Reading Substitutions in a Minibinder for a DUF1579 Domain-Containing Protein

The target is a DUF1579 domain-containing protein from Xanthomonadales bacterium.
Target sequence: MTIATLIVLPVLLAAPAGRCEHSLVGTWISDARATMSFNRQHAKLEDRQLQFLDSLMGRLRVEFSATEIHLHMPDFEVEIEGELEPFAGFEEHDSYRVLFCNAHMVVIEAGVPMIDEREARTYFFVDENSVWTYVGNNNPKLPDLHIREYFVRVRPDLLTP
Starting binder, the first working design: DIEKKIEKKIEKIVKKVKKAAKKSGKDLKKVEKKIEKVLNFFESWGVDFILYRLFKIYNILLGFVKSS

The predicted pose of the binder on its target:
């Protein structure tokens, strides 16, 4: 008497860890010092554009979960041609997915809510806790201004007073 | 084309800002002057920067409308 017992084991497939050296998951804040240090030296910007950019940087907080991105900017003031202008803060939530990664970068797809488009965005890892991304459109017909924004990883509990 | 796409998006932003100004009782002449100033500044940066920063333009103009 031979009874063939068909055992179907659910195979728990662990995602291979081999290709993605770094993860965006966590909380990041715009790094005004690193950003402006790079852009003053390398970006193709005039002084008034650099002054505006300096007034803007350091305000954005980005939180990545496994599937969602959360953006936050406070109310503050920006400088436009020597005058301070109010900036209305915002919060936005969106989905994202990883399109590609390697030892140096992670490429995501996320929406641009005001524009009703999805775009690819590349984060270049300086190290586990520091990234930068290009500021601007990826259109090859437009000049590359070499503008970067740097972000530093933070612990969420260090952002609460 | 990219320039036409930008123009349409800027027109939508301007329309939203003017609507918010009307609702808030702001002087539309002053709001239109502010819109022109902000847009002229960003136009000097080139097309690719405007596209990436369109929601920043909206938030600046909305901040003006809401601040007073």
């Amino acid at each position: 008497m031979t009874i063939a017992t068909l055992i179907v084991l659910p195979v728990l497939l662990a995602a291979p860890a081999g290709r993605c050296e770094h993860s965006l998951v966590g909380t990041w804040i715009s790094d005004a010092r690193a950003t402006m240090s790079f852009n003053r030296q390398h970006a193709k910007l005039e002084d008034r554009q650099l002054q505006f950019l300096d007034s803007l940087m350091g305000r954005l907080r980005v939180e990545f979960s496994a599937t969602e991105i959360h953006l936050h900017m406070p109310d503050f003031e920006v400088e436009i041609e020597g005058e301070l202008e109010p900036f209305a803060g915002f919060e936005e939530h969106d989905s994202y997915r990883v399109l590609f990664c390697n030892a140096h970068m992670v490429v995501i797809e996320a929406g641009v809510p005001m524009i009703d488009e999805r775009e690819a965005r590349t984060y270049f890892f300086v190290d586990e806790n520091s990234v930068w991304t290009y500021v601007g459109n990826n259109n090859p017909k437009l000049p590359d201004l070499h503008i970067r924004e740097y972000f530093v990883r933070v612990r969420p509990d260090l952002l609460t007073p | 084309d990219i320039e036409k796409k930008i123009e349409k998006k800027i027109e939508k932003i301007v329309k939203k800002v003017k609507k918010a100004a009307k609702k808030s009782g702001k002087d539309l002449k002053k709001v239109e002057k502010k819109i022109e100033k902000v847009l002229n500044f960003f136009e000097s940066w080139g097309v690719d920067f405007i596209l990436y920063r369109l929601f920043k333009i909206y938030n600046i103009l909305l901040g003006f409308v809401k601040s007073s």
Structures and outcomes here are all computed; nobody has measured binding.

1. Is the Y52W/K56Y variant predicted to bind the target worse? Both positions are on the binder's helix 3. Y52 packs against target V135 and G136, while K56 lies among target L56, M73 and F87.
Prediction: No, better, and it becomes the working design. W52 keeps its neighbours and adds target R121; Y56 holds on to L56 alone. A likely reason is that an aromatic ring suits the greasy surroundings of position 56 better than a charged lysine, though the pair doesn't separate the two effects.

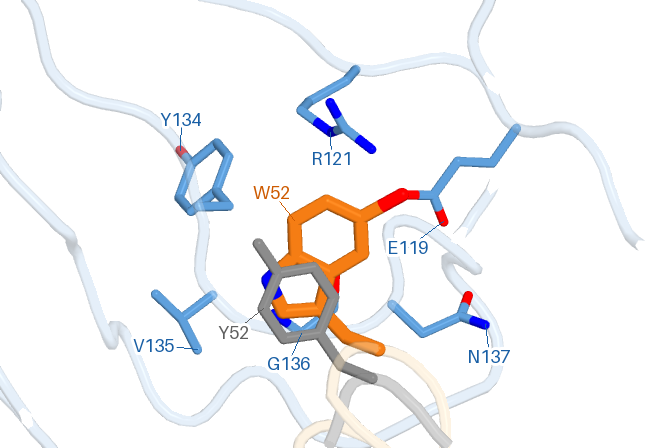
Y52W with target residues E119, R121, Y134, V135, G136 and N137; the old side chain is gray, the new one orange and the target blue. Dashes in these pictures mark polar contacts in a single prediction; the discussion ignores those that don't recur across predictions.

2. I would like to ask, if you don't mind, whether I2L/F49L is bad news for the predicted binding of the binder. I2, on helix 1, touches target L142. F49, on helix 3, packs against target V135 and I147.
Prediction: No, neither good nor bad, so the working design stays. L2 still meets L142, but L49 only grazes V135. Leucine is smaller than phenylalanine yet still greasy, which may be why so little changes overall.

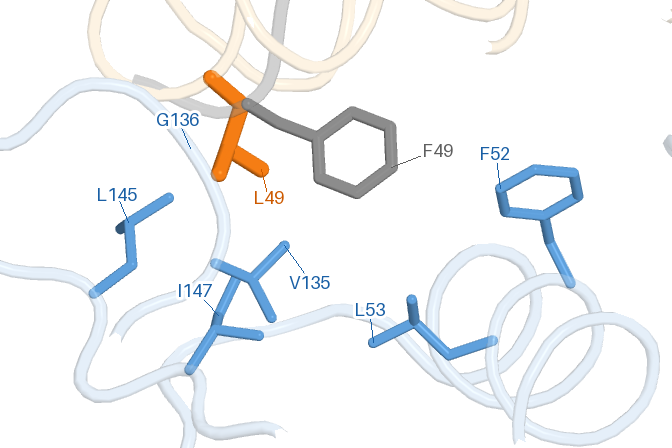
F49L with target residues F52, L53, V135, G136, L145 and I147.

3. Can the K9M/Y58I variant out-bind the working design? K9, on helix 1, contacts target I115 and forms a salt bridge with target E117. Y58, on helix 3, packs against target M114.
Prediction: No, it ties, and the working design is unchanged. M9 loses the salt bridge and has only a faint contact with M114, while I58 keeps M114. Elsewhere, binder K37 gains a hydrogen bond to the backbone of target I80, which may offset the loss.

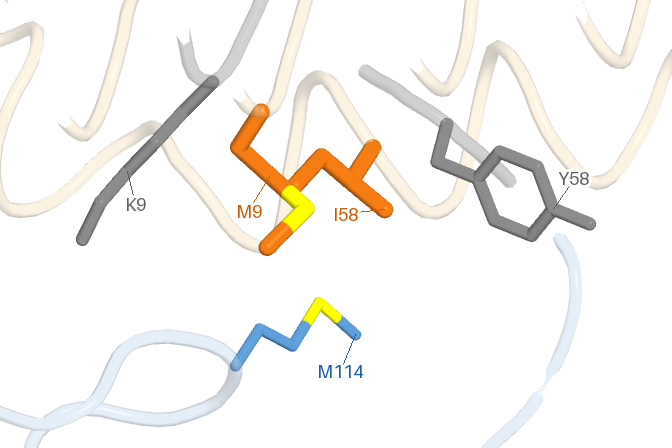
K9M and Y58I with target residue M114, the old binder laid onto the new pose.

4. Would swapping the working design for the K26R/F42V variant improve our predicted hit against the target? K26 sits in a loop and has no steady target contact. F42, on helix 2, packs against target F52.
Prediction: No, a setback; the swap is not made. R26 still touches nothing steadily, and V42 loses F52. Valine is smaller and lacks an aromatic ring, so it probably leaves F52 less well covered.

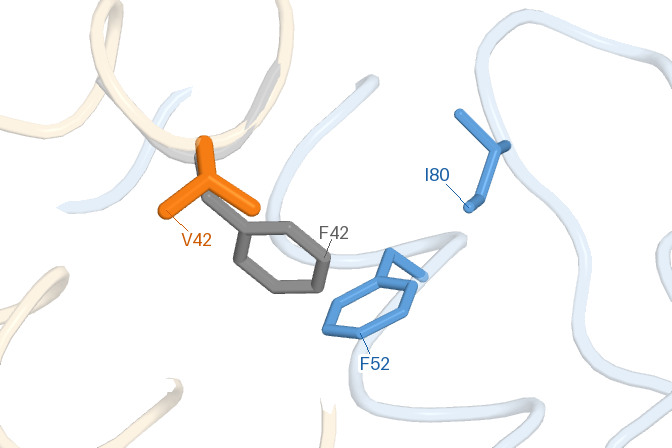
F42V with target residues F52 and I80.

5. Is the F41I/G63K variant predicted to bind the target worse? F41, on helix 2, packs against target F52, I80 and E81. G63, on helix 3, lies at the edge of target P86, F87 and A88.
Prediction: Yes, worse, so the working design stands. I41 keeps I80 and E81 but loses F52. K63 packs on its three neighbours and even gains a salt bridge with target D75. The lost aromatic contact with F52 may cost more than the new charge pair returns.

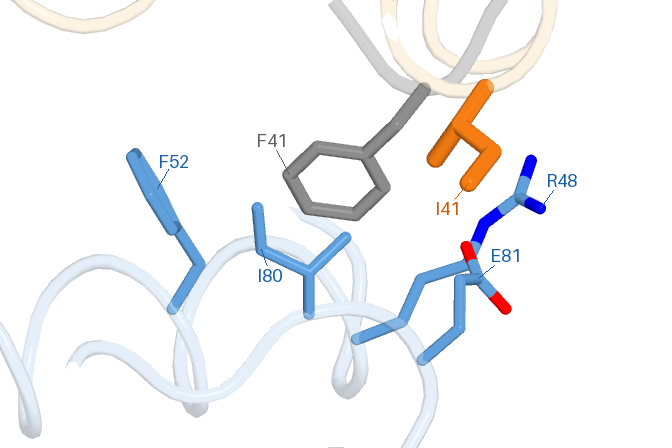
F41I with target residues R48, F52, I80 and E81.

6. I would like to ask, if you don't mind, whether R53Q/Y56R is bad news for the predicted binding of the binder. Both are helix 3 positions. R53 packs against target V135 and makes a salt bridge with target E149; Y56 packs against target L56.
Prediction: Yes, it's bad news, and the variant is set aside. Q53 loses the salt bridge and has only slight contact with L56 and V135. R56 still reaches L56, but a charged side chain probably suits that greasy spot less than tyrosine does.

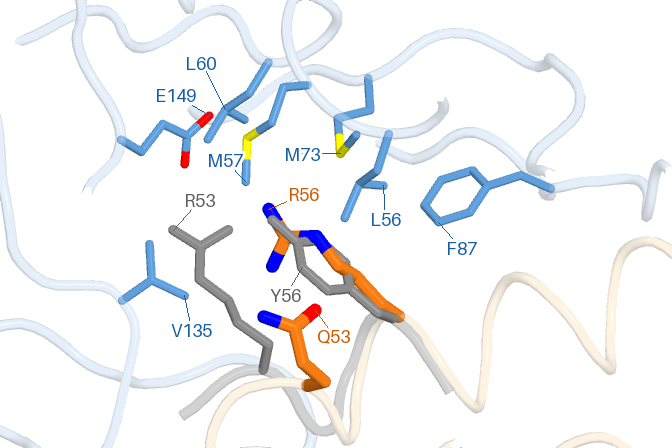
Y56R and R53Q with target residues L56, M57, L60, M73, F87, V135 and E149.

7. Can the V38I/W45F variant out-bind the working design? Both positions are on helix 2. V38 has no steady target contact, while W45 packs against target L45, Q49 and F52.
Prediction: Yes, it can, and it becomes the working design. I38 now touches target E85, and F45 keeps all three of the tryptophan's contacts. Isoleucine's extra bulk may help it reach the target, but the two substitutions come together and the credit can't be divided.

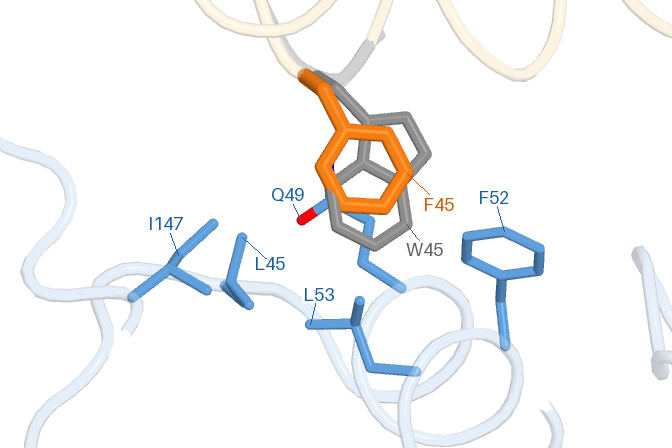
W45F with target residues L45, Q49, F52, L53 and I147.

8. Would swapping the working design for the K23E/N59S variant improve our predicted hit against the target? K23, on helix 1, has no steady target contact. N59, on helix 3, packs against target F87 and shares a backbone-to-backbone hydrogen bond with target A88.
Prediction: No, a setback; the working design remains. E23 touches nothing steadily. S59 keeps both of the old contacts, and its side chain adds a hydrogen bond to A88's backbone. The local contacts therefore don't explain the result, although binder K5 does lose a salt bridge with target E117.

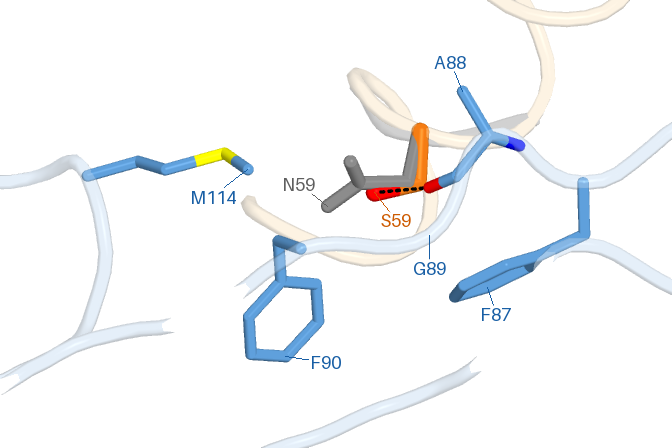
N59S with target residues F87, A88, G89, F90 and M114.

9. Is the N59S/K66L variant predicted to bind the target worse? N59 has the same contacts as before, with F87 and A88. K66, also on helix 3, has no steady target contact.
Prediction: Yes, worse, and nothing is carried forward. S59 again keeps its contacts and adds the hydrogen bond to A88's backbone, while L66 touches nothing steadily. The contacts offer no clear reason.

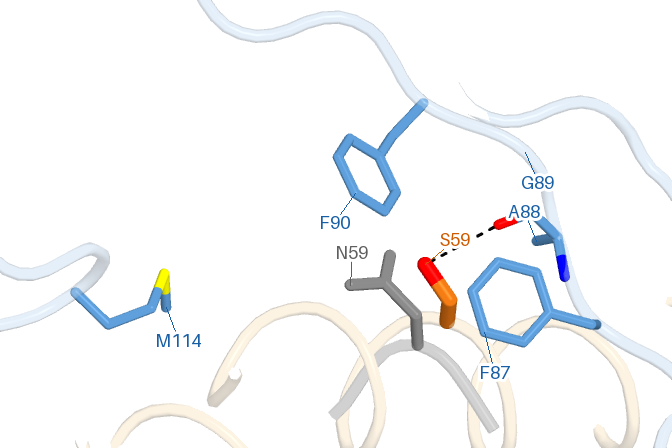
N59S, here made alongside K66L, with target residues F87, A88, G89, F90 and M114.

10. I would like to ask, if you don't mind, whether I6L/N40D is bad news for the predicted binding of the binder. I6 is on helix 1 and N40 on helix 2, and neither has a steady target contact.
Prediction: Yes, it's bad news, so the working design stays. L6 and D40 don't reach the target either. The one contact that disappears is the salt bridge between binder K5 and target E117, and why it does so is unclear.

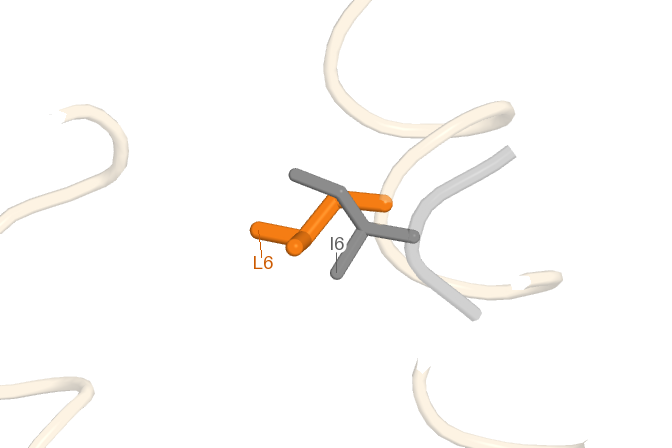
I6L, with no target residue close enough to be drawn.

11. Can the Y58F/G63W variant out-bind the working design? Y58 packs against target M114, and G63 skirts target P86, F87 and A88. Both are on helix 3.
Prediction: No, it falls far short, and the working design is kept. F58 holds M114, and W63 packs against P86 and A88. Tryptophan is much larger than glycine, so crowding at position 63 is a possible cause.

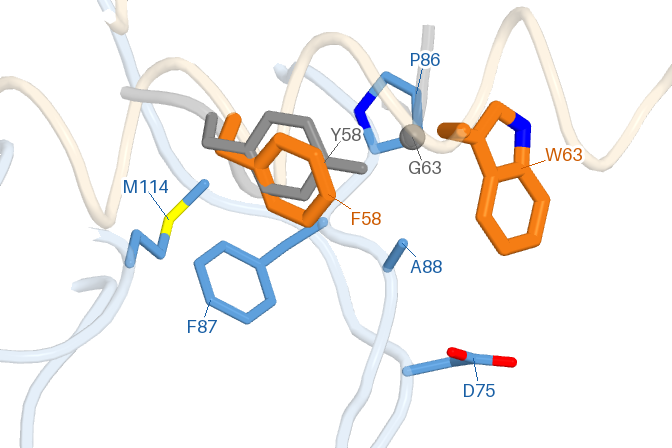
G63W and Y58F with target residues D75, P86, F87, A88 and M114.

12. Would swapping the working design for the F55R/G63V variant improve our predicted hit against the target? F55, on helix 3, packs against target F90, P113 and M114. G63 again lies beside P86, F87 and A88.
Prediction: No, a large setback; the swap is refused. R55 keeps F90 and M114 and gains a salt bridge with target E92, and V63 packs on all three of its neighbours. Placing a charge among mostly greasy residues at position 55 is a likely problem.

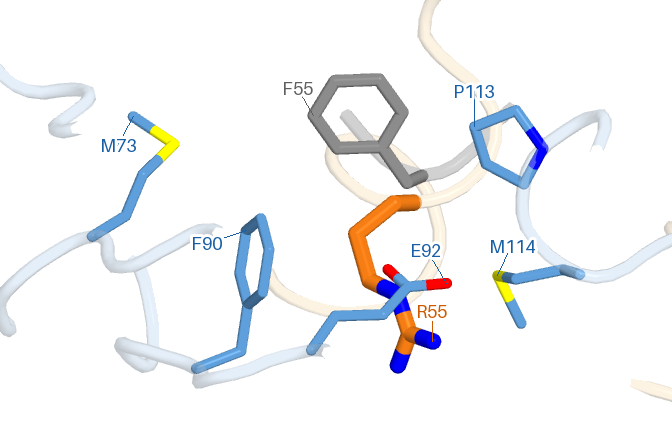
F55R with target residues M73, F90, E92, P113 and M114.

13. Is the K34H/L62K variant predicted to bind the target worse? K34, on helix 2, packs against target E85 and forms a salt bridge with it. L62, on helix 3, touches target A88.
Prediction: Yes, worse, and the working design holds. H34 keeps only a hydrogen bond to E85, while K62 still touches A88. Histidine is mostly uncharged at neutral pH, so it probably answers the acidic E85 less well than lysine.

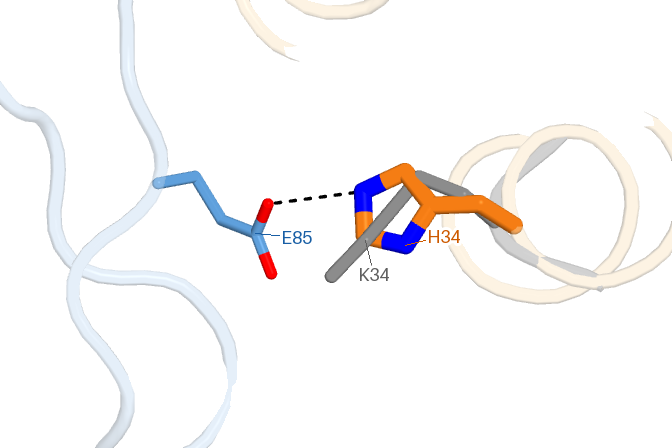
K34H with target residue E85.

14. I would like to ask, if you don't mind, whether W52F/G63E is bad news for the predicted binding of the binder. Both are on helix 3. W52 packs against target V112, E119, G136 and N137, while G63 sits near P86, F87 and A88.
Prediction: Yes, it's very bad news, and the variant is dropped. F52 keeps only E119, though E63 packs on its three neighbours. Phenylalanine's smaller ring probably covers less of the target than tryptophan's.

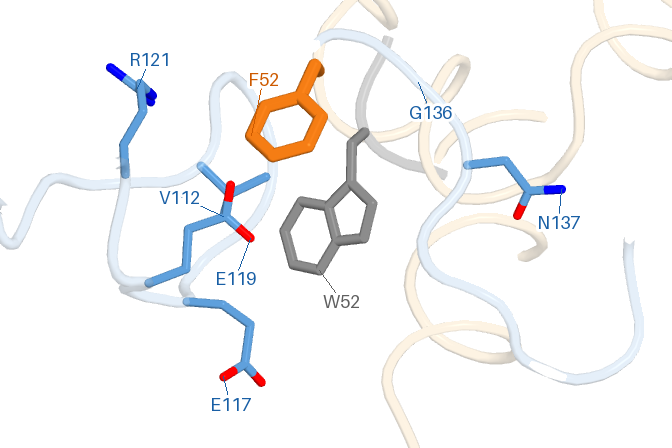
W52F with target residues V112, E117, E119, R121, G136 and N137.

15. Can the K9E/F55P variant out-bind the working design? K9, on helix 1, packs against target I115. F55, on helix 3, packs against target F90, P113 and M114.
Prediction: Yes, it can, and it becomes the working design. E9 touches M114 as well as I115, and P55 keeps all three of the phenylalanine's contacts. Proline is nonpolar, which may be why it fits this greasy patch, but the pair doesn't show which substitution helps.

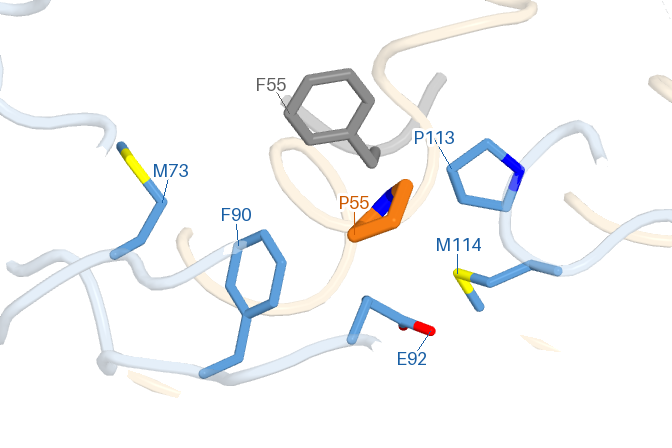
F55P with target residues M73, F90, E92, P113 and M114.

16. Would swapping the working design for the E3S/F45R variant improve our predicted hit against the target? E3, on helix 1, has no steady target contact. F45, on helix 2, packs against target L45, Q49, F52, L53 and I147.
Prediction: No, a large setback; the working design is kept. S3 touches nothing steadily, R45 loses every one of the phenylalanine's contacts, and the binder's modelled position shifts. A charged arginine is probably a poor match for this largely greasy pocket.

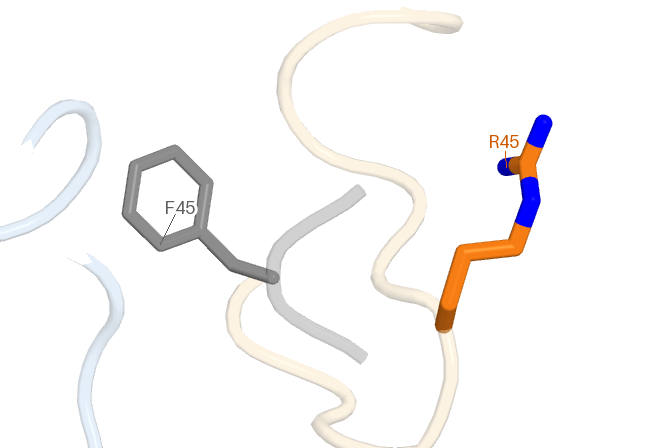
F45R, the old binder laid onto the new pose, with no target residue close enough to be drawn.

The best design overall is therefore the K9E/F55P variant, which also carries Y52W/K56Y and V38I/W45F. It is predicted to be far better than the starting binder.
Final binder sequence: DIEKKIEKEIEKIVKKVKKAAKKSGKDLKKVEKKIEKILNFFESFGVDFILWRLPYIYNILLGFVKSS

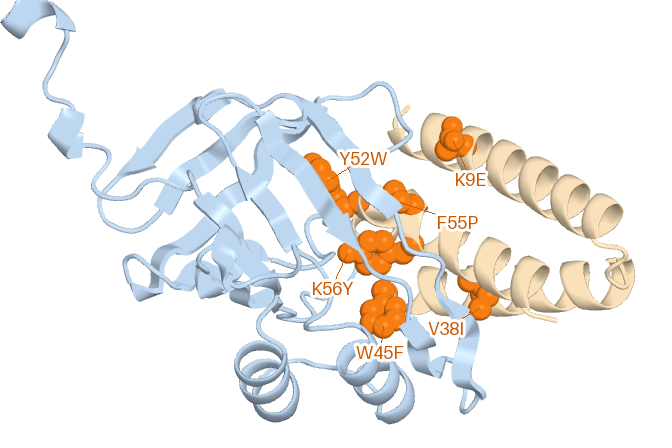
The whole final complex, target pale blue and binder pale orange, with the side chains that differ from the start as orange spheres.

What this target wants from a binder

The predictions favor greasy side chains on helix 2 around target F52: phenylalanine at 41, 42 and 45. The variants with isoleucine at 41, valine at 42 or arginine at 45 all do worse, each alongside a second substitution.

On helix 3, they favor tryptophan at 52, tyrosine at 56 and a nonpolar residue at 55, where proline does well and arginine badly. Asparagine at 59 is the safer choice, since both variants with serine there do worse for no visible reason. Position 49 appears to tolerate leucine.

The target's acidic residues call for positive charge. In the final model, K34 and K37 pair with E83 and E85, and K5 pairs with E117. Histidine at 34 comes with a worse prediction, while K5 and K37 are never substituted. Position 9 looks more forgiving: methionine there comes with a tie and glutamate with a gain.

The predictions advise against charge in the greasy pockets around 45, 55 and 56, and against replacing G63. Lysine, tryptophan, valine and glutamate at 63 all appear in losing variants, though always with a partner that may share the blame.